How does a protein grip a helical surface where oily side chains lie among glutamates and an aspartate? It has to cover the nonpolar patches without stranding the charges beside them. That was the problem posed by this site on a stress-response A/B barrel domain-containing protein from the Bacteroidota/Chlorobiota group.

Target sequence: MKIRYLLFLGVIFLSACQSPQQEPAPSDAEATVGLLQHNVYFYLNEDVTEDQIADFEAGLEKLMSIEEIHSYQLGVPGSTEEREVTDHSFGYSIFSWFKTMEDYEIYAEHPTHLEFIDEYSSLWADVKVYDSEVISASE

Starting binder, a nanobody: QVQLQESGGGLVQAGGSLRLSCVASGRDFSDDVMVWFRQAPGKERKFVAAIGLVRIYYAESVKGRFTISRDNAKNTVHLQMNSLKPEDTAVYYCHSFNYSTYENYWGKGTQVTVSS

Predicted complex (target, then binder):
Amino acid sequence: MKIRYLLFLGVIFLSACQSPQQEPAPSDAEATVGLLQHNVYFYLNEDVTEDQIADFEAGLEKLMSIEEIHSYQLGVPGSTEEREVTDHSFGYSIFSWFKTMEDYEIYAEHPTHLEFIDEYSSLWADVKVYDSEVISASE
Amino acid sequence: QVQLQESGGGLVQAGGSLRLSCVASGRDFSDDVMVWFRQAPGKERKFVAAIGLVRIYYAESVKGRFTISRDNAKNTVHLQMNSLKPEDTAVYYCHSFNYSTYENYWGKGTQVTVSS
């Protein structure tokens, strides 16, 4: 009993007596390990107009303003070689990261997200979503 | 077939109350976000309130006056509208959204008219 109390008090004293060094802010890469990566590909209808596309892009920027999104990247099909395993037929991609499942759930039900669906869902023929947990990242 | 049917609209004097209902059919909607939108004459459709799996949301213009609720056993969502103002005059639409499938559906709307 005395040895257990001494070890417990010793651990508490060591923890309490240490001046925590100010840790530098984690880099964006370090902050993404363990996060949910939510990758969305929008396949637009063939009859969308340039004005509708411009409005859709503005809608995506507003959608990405939701506070619970940790970070995001908005993209278009890359100029890579056409291959059997390559899909260049989507219109826009959004890669977004969420720190917690709660943040993701808030995003999914967020009024801004619901308004995005109301305003723009008639413009797409399909949506593909690939969700991944980030297990490794580099700068 | 999926259907959303609104009811409870009508004419009411400013300061009055109405209770809107939306009955969903064709499948279970307990996993959907249920939403009220409204469209005033000559204006774009605007968000009013939503009830999701986790949270309830209100547009700032209706906070404290409107209350959204749901009864999943009856596939029904309600909007209790108190202290109504002339600017609340609109067609009110029920909307369902399933995040897992991206399926969404709209009701035909119910007219709310608030006279001054």

Residues are numbered sequentially along each chain, without an antibody numbering scheme. Every structure and outcome here came from computation, and none from an assay. Each candidate carried one or more binder replacements and was compared with the template, the best design up to that point.

## Candidate 1: L53Q

The binder's L53, in CDR2, made a backbone hydrogen bond to the target's E109. The call for L53Q was that predicted binding stayed about flat, so the template stood. Glutamine kept the bond, which probably depended little on the side chain. Elsewhere, the binder's Y99 lost contacts with the target's H38 and H113.

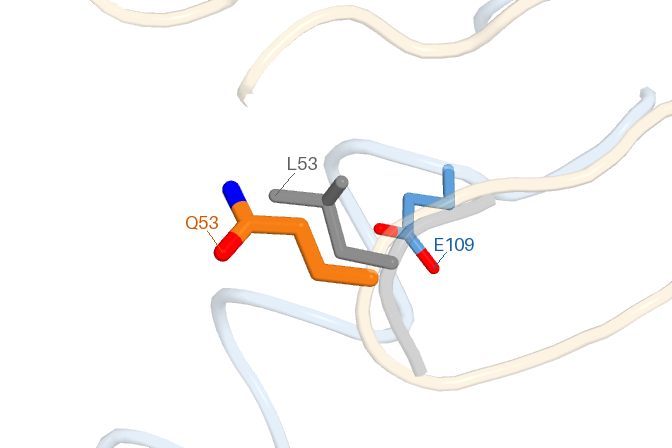
L53Q beside the target's E109, with the old side chain gray, the new one orange and target residues blue. Here and below, any dashes link polar atoms that lie close in one sampled model; some don't hold up in repeat predictions, and the text doesn't count them.

## Candidate 2: G52L

The binder's G52, also in CDR2, only grazed the target's E109. Against the template, the G52L variant lost heavily on predicted affinity and was dropped. It yielded no reliable binding geometry. Leucine may have lacked room, or the loop may have needed a backbone shape that favors glycine.

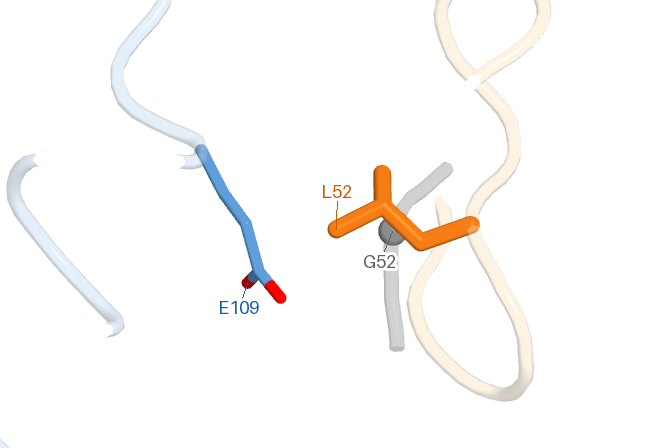
G52L with the target's E109.

## Candidate 3: V33G

In CDR1, the binder's V33 rested against the target's E109 and L114. V33G was predicted to be a poorer binder than the template and was set aside. Glycine made no lasting contact, and the binder's F97 lost touch with the target's H113. Although contacts formed elsewhere, removing the valine probably left a gap.

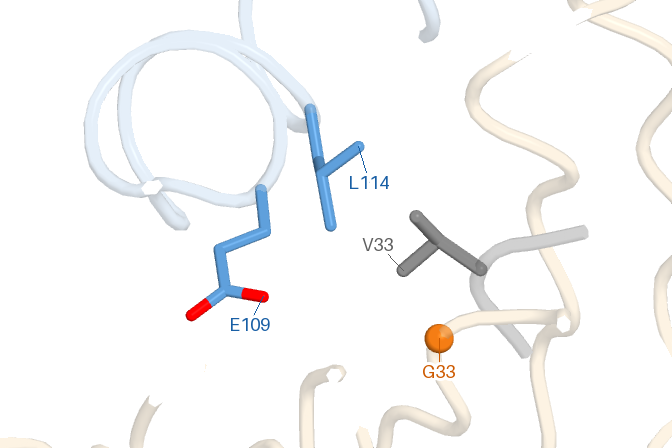
V33G with the target's E109 and L114.

## Candidate 4: N104Q

The binder's N104, in CDR3, lay against the target's I117. The computed binding outlook for N104Q was positive, and it became the template.

Glutamine hardly reached I117, but the binder's F47 gained a backbone hydrogen bond to the target's E115, and its V54 settled against the target's I106 and E109. Some other contacts disappeared. The longer polar side chain may have allowed a better overall seating, though its own contacts did not explain the gain.

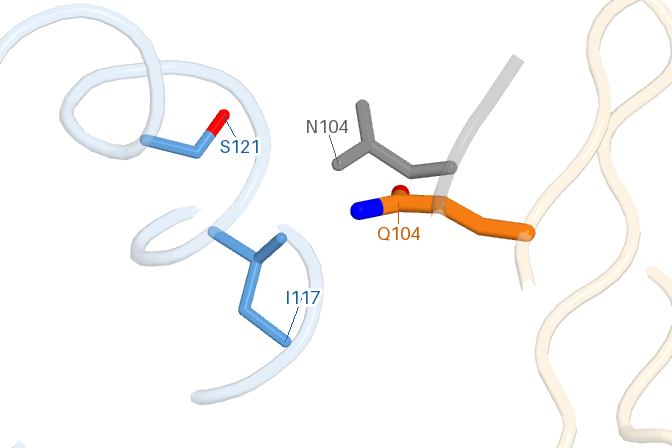
N104Q with the target's I117 and S121.

## Candidate 5: R55G

In this template, the binder's CDR2 residue R55 formed a salt bridge with the target's E68, leaned on I106 and made a backbone hydrogen bond to E109. R55G was predicted to be favorable and was carried forward alongside N104Q.

Glycine kept only the backbone bond. However, the binder's V33 and F47 now touched the target's L114, and its V54 reached E105. Shedding a long side chain may have let the loop nestle against the helix, outweighing the lost salt bridge.

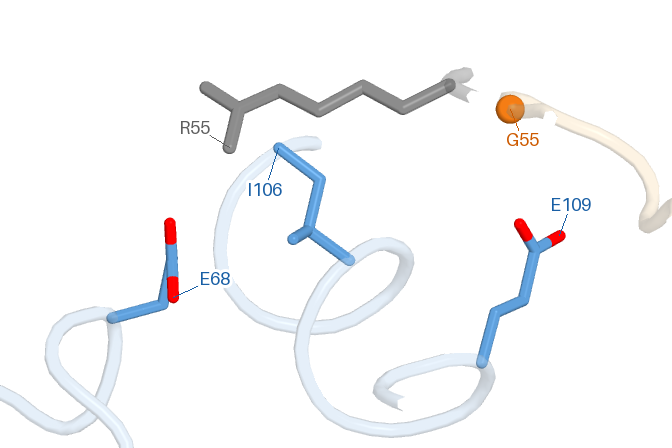
R55G with the target's E68, I106 and E109.

## Candidate 6: L53Q

L53Q was tried again on the updated template, where the binder's L53 still bonded to the target's E109 through the backbone. The computed verdict was essentially unchanged binding, and leucine stayed. The bond survived, and the binder's Y99 picked up contact with the target's Y104. A second tie suggested that the leucine side chain contributed little.

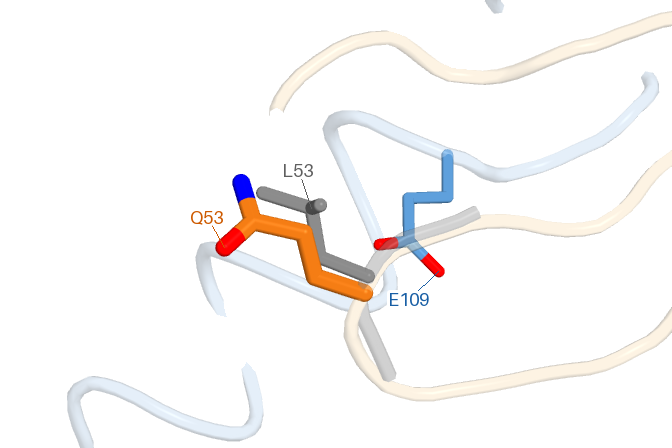
L53Q on the updated template, with the target's E109.

## Candidate 7: L53F

This replacement put an aromatic ring at the same binder position, the one with the backbone bond to the target's E109. For L53F, predicted binding went down, and the template was retained. The bond persisted and nothing else was gained or lost, leaving the decline unexplained. A rigid ring may simply have been awkward here.

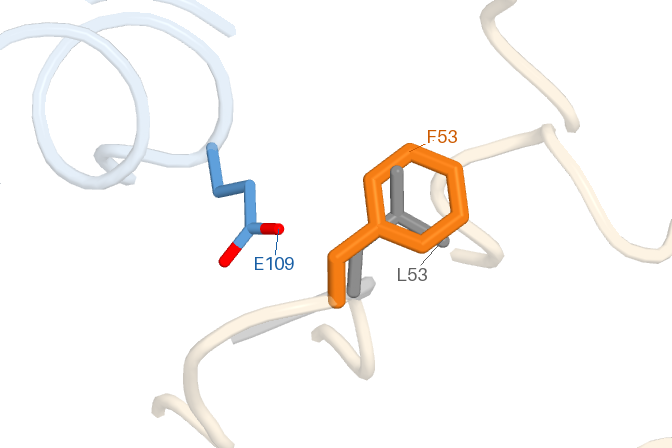
L53F with the target's E109.

## Candidate 8: Y57Q

The binder's Y57, in CDR2, hydrogen-bonded to the target's E109 and lay against both E109 and P111. The Y57Q variant lost to the template on modelled affinity and was discarded.

Glutamine retained only the P111 contact, and the binder's G55 also lost its backbone bond to E109. Tyrosine probably did two jobs, covering the proline with its ring while offering a hydroxyl to the glutamate.

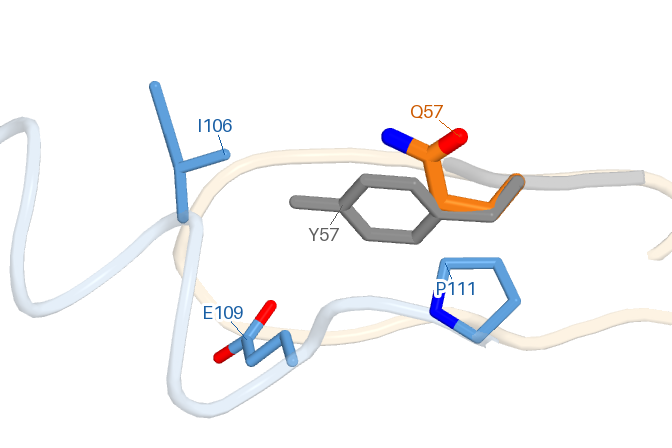
Y57Q with the target's I106, E109 and P111.

## Candidate 9: V33L

The binder's V33, touching the target's E109 and L114, was lengthened by one carbon. V33L came out as a far poorer predicted binder than the template and was not kept. No dependable pose emerged. Leucine is nonpolar like valine, so its greater reach or different branching was the likely difficulty.

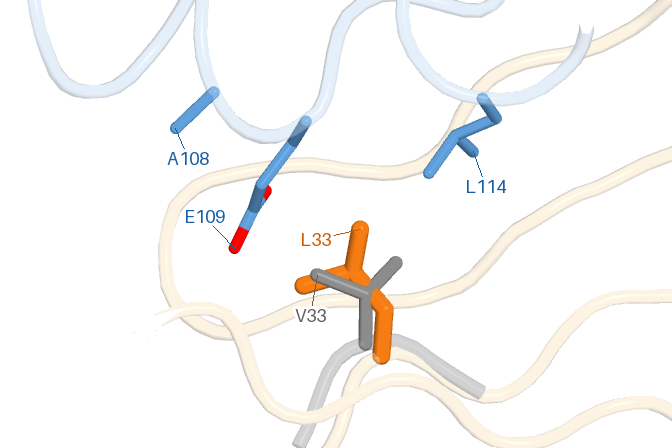
V33L with the target's A108, E109 and L114.

## Candidate 10: Q104V

In the current template, the binder's Q104 hydrogen-bonded to the target's S121. The predicted outlook for Q104V was strongly negative, so glutamine remained. Valine could not make that bond and only brushed the target's I117. Since asparagine had also fared worse than glutamine, this position seemed to reward length together with polarity.

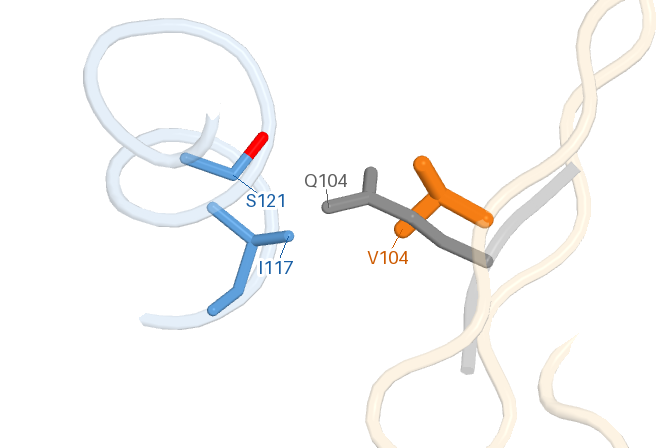
Q104V with the target's I117 and S121.

## Candidate 11: V33P

Here proline replaced the binder's V33, against the target's E109 and L114. The modelled effect of V33P on binding was unfavorable, and the template stood. Proline scarcely met E109, while the binder's F97 came away from the target's H113 and L114. Though close to valine in size, proline restricts the backbone and may have disturbed the neighboring packing.

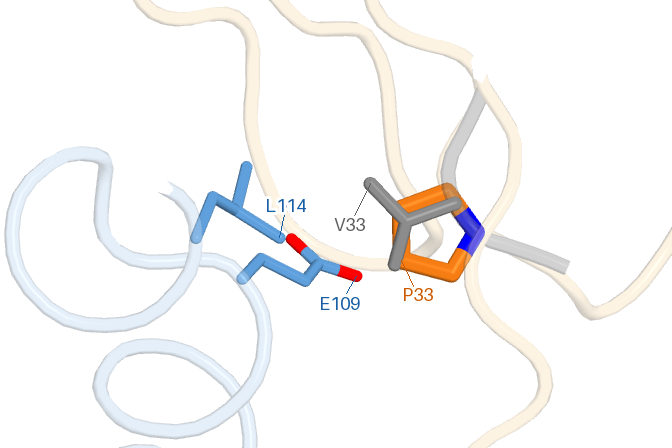
V33P with the target's E109 and L114.

## Candidate 12: V33A

This candidate trimmed the binder's V33, the neighbor of the target's E109 and L114, to a methyl group. The verdict on V33A was greatly reduced predicted binding, and valine stayed.

Alanine held no stable contact, and the binder's G55 and Y57 both lost hydrogen bonds to E109. Valine's branched shape may have supported CDR2 as well as filling space. Why alanine cost so much when glycine had cost less, on an earlier template, was unclear.

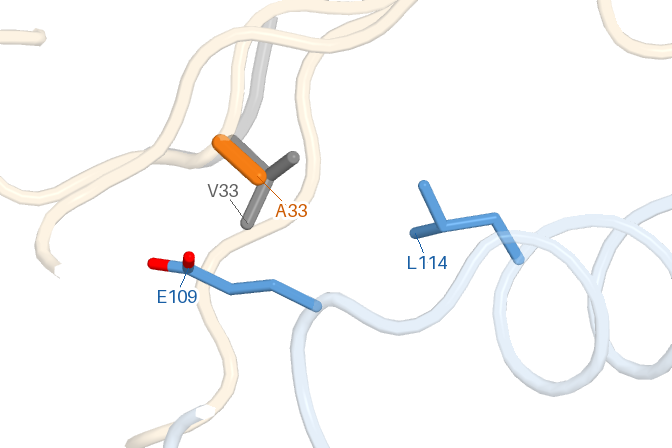
V33A with the target's E109 and L114.

## Candidate 13: G55F

The binder's G55 touched the target only through a backbone hydrogen bond to E109. The call for G55F was a fall in predicted binding, so glycine was kept.

Phenylalanine preserved that bond and added packing against the target's E105 and I106. But the binder's V54 lost I106, its Y57 traded the E109 hydrogen bond for one to the I106 backbone, and its F47 lost the bond to E115. Like arginine, the bulky ring probably hindered the fit of its neighbors.

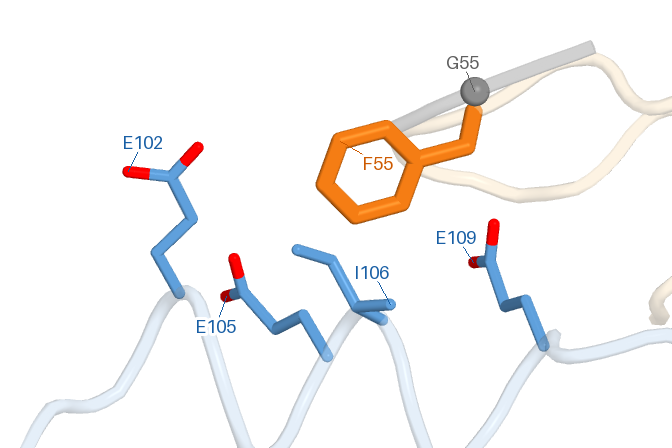
G55F with the target's E102, E105, I106 and E109.

## Candidate 14: Y102I

The binder's Y102, in CDR3, sat against the target's I117, W124 and V127. Compared with the template, Y102I lost on computed affinity and was abandoned. Isoleucine found no consistent partner, and the binder's F47 and F97 both left the target's L114. That wider loosening may have mattered more than the missing ring itself.

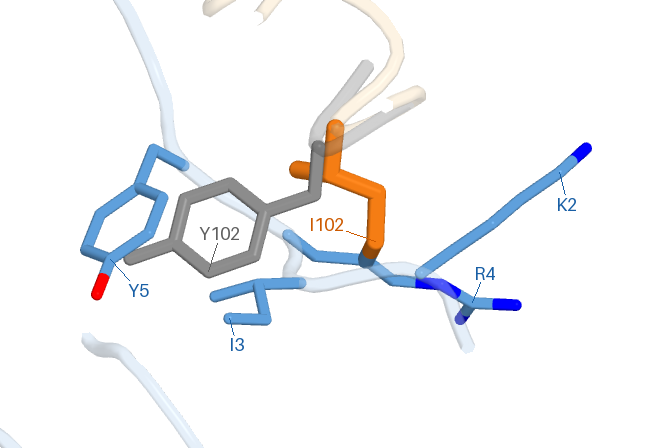
Y102I, with the old binder laid onto the new pose and the target's K2, I3, R4 and Y5 drawn.

## Candidate 15: G55Y and Y99R

The binder's G55 supplied its backbone bond to the target's E109, while its Y99, in CDR3, rested on A108 and E109. Together, G55Y and Y99R gave a poorer predicted binder than the template, and neither was kept.

R99 formed salt bridges with the target's E105 and E109. Y55 pressed against E105 and I106 but lacked the backbone bond, and the binder's F37 and F47 lost the target's L114. Bulk at position 55 was a plausible cause, given G55F, but the arginine's effect could not be separated.

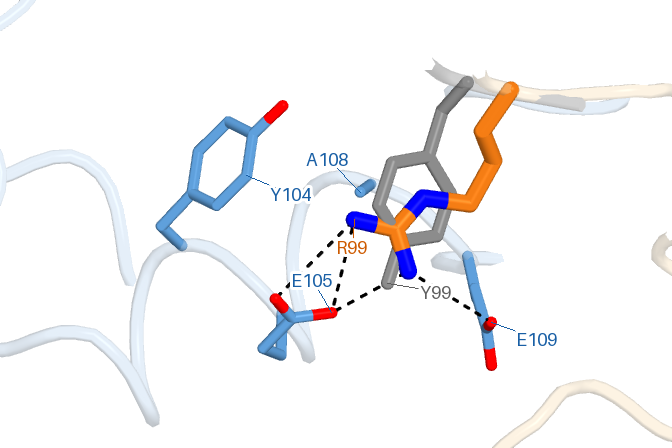
Y99R with the target's Y104, E105, A108 and E109.

## Candidate 16: L53N and Y102D

The binder's L53 made its backbone bond to the target's E109, and its Y102 contacted I117, W124 and V127. L53N with Y102D had a positive predicted outlook, and the pair entered the template.

N53 kept the backbone bond, while D102 had no persistent partner. The binder's Y99 gained packing on the target's E105 and a hydrogen bond to E109, although its V33 lost L114 and its Q104 lost S121. Two small polar residues may have helped the loops settle around E109, but neither could be credited alone. The Y102 ring was evidently dispensable in this combination.

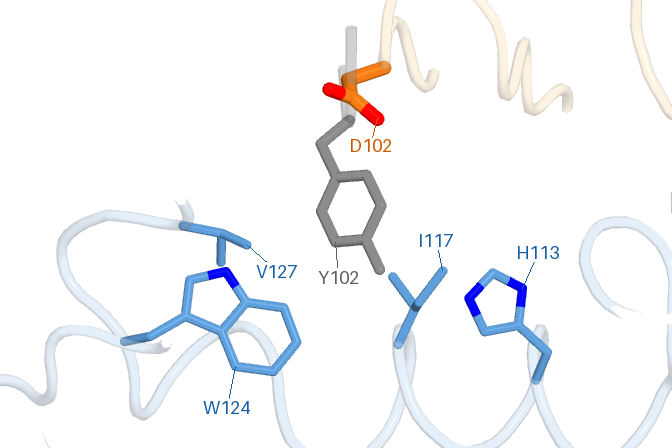
Y102D with the target's H113, I117, W124 and V127.

## The resulting design

The best design overall carried L53N, R55G, Y102D and N104Q. Its interface was modelled with confidence, and its predicted binding was far better than that of the start.

Final sequence: QVQLQESGGGLVQAGGSLRLSCVASGRDFSDDVMVWFRQAPGKERKFVAAIGNVGIYYAESVKGRFTISRDNAKNTVHLQMNSLKPEDTAVYYCHSFNYSTDEQYWGKGTQVTVSS

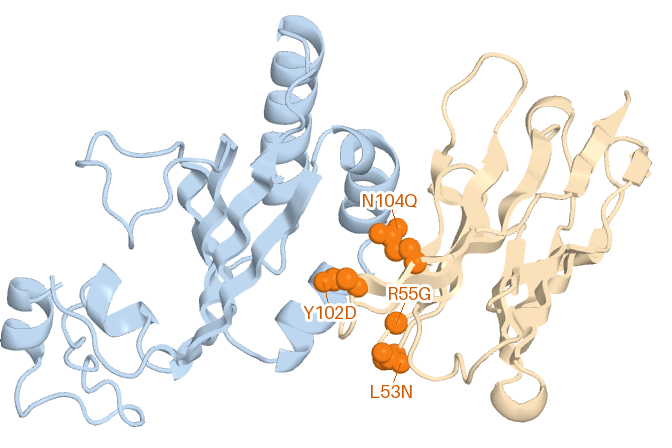
The whole final complex, with the target pale blue, the binder pale orange and side chains that differ from the start as orange spheres.

## What this target wanted

The predictions favored a binder organized around two target residues, E109 and L114. E109 took backbone hydrogen bonds from the binder's N53, V54 and G55, plus hydrogen bonds from its Y57 and Y99. L114 was covered by the binder's nonpolar V35, F37, F47 and F97. At the edge, the binder's R45 and W106 met the target's D118, while its E44 remained near the like-charged E119. Apart from Y57 and Y99, the side chains of that nonpolar cover and the edge were among those never varied, so their importance was inferred from contacts alone.

At the binder positions explored, the predictions favored valine at 33, glycine at 52 and 55, tyrosine at 57 and glutamine at 104, with N53 and D102 supported only as a pair. They disfavored resizing V33, adding bulk at 52 or 55, a phenyl ring at 53, and short nonpolar replacements at 102 or 104. Even on this acidic surface, close fit and hydrogen bonding appeared to be better guides than extra salt bridges.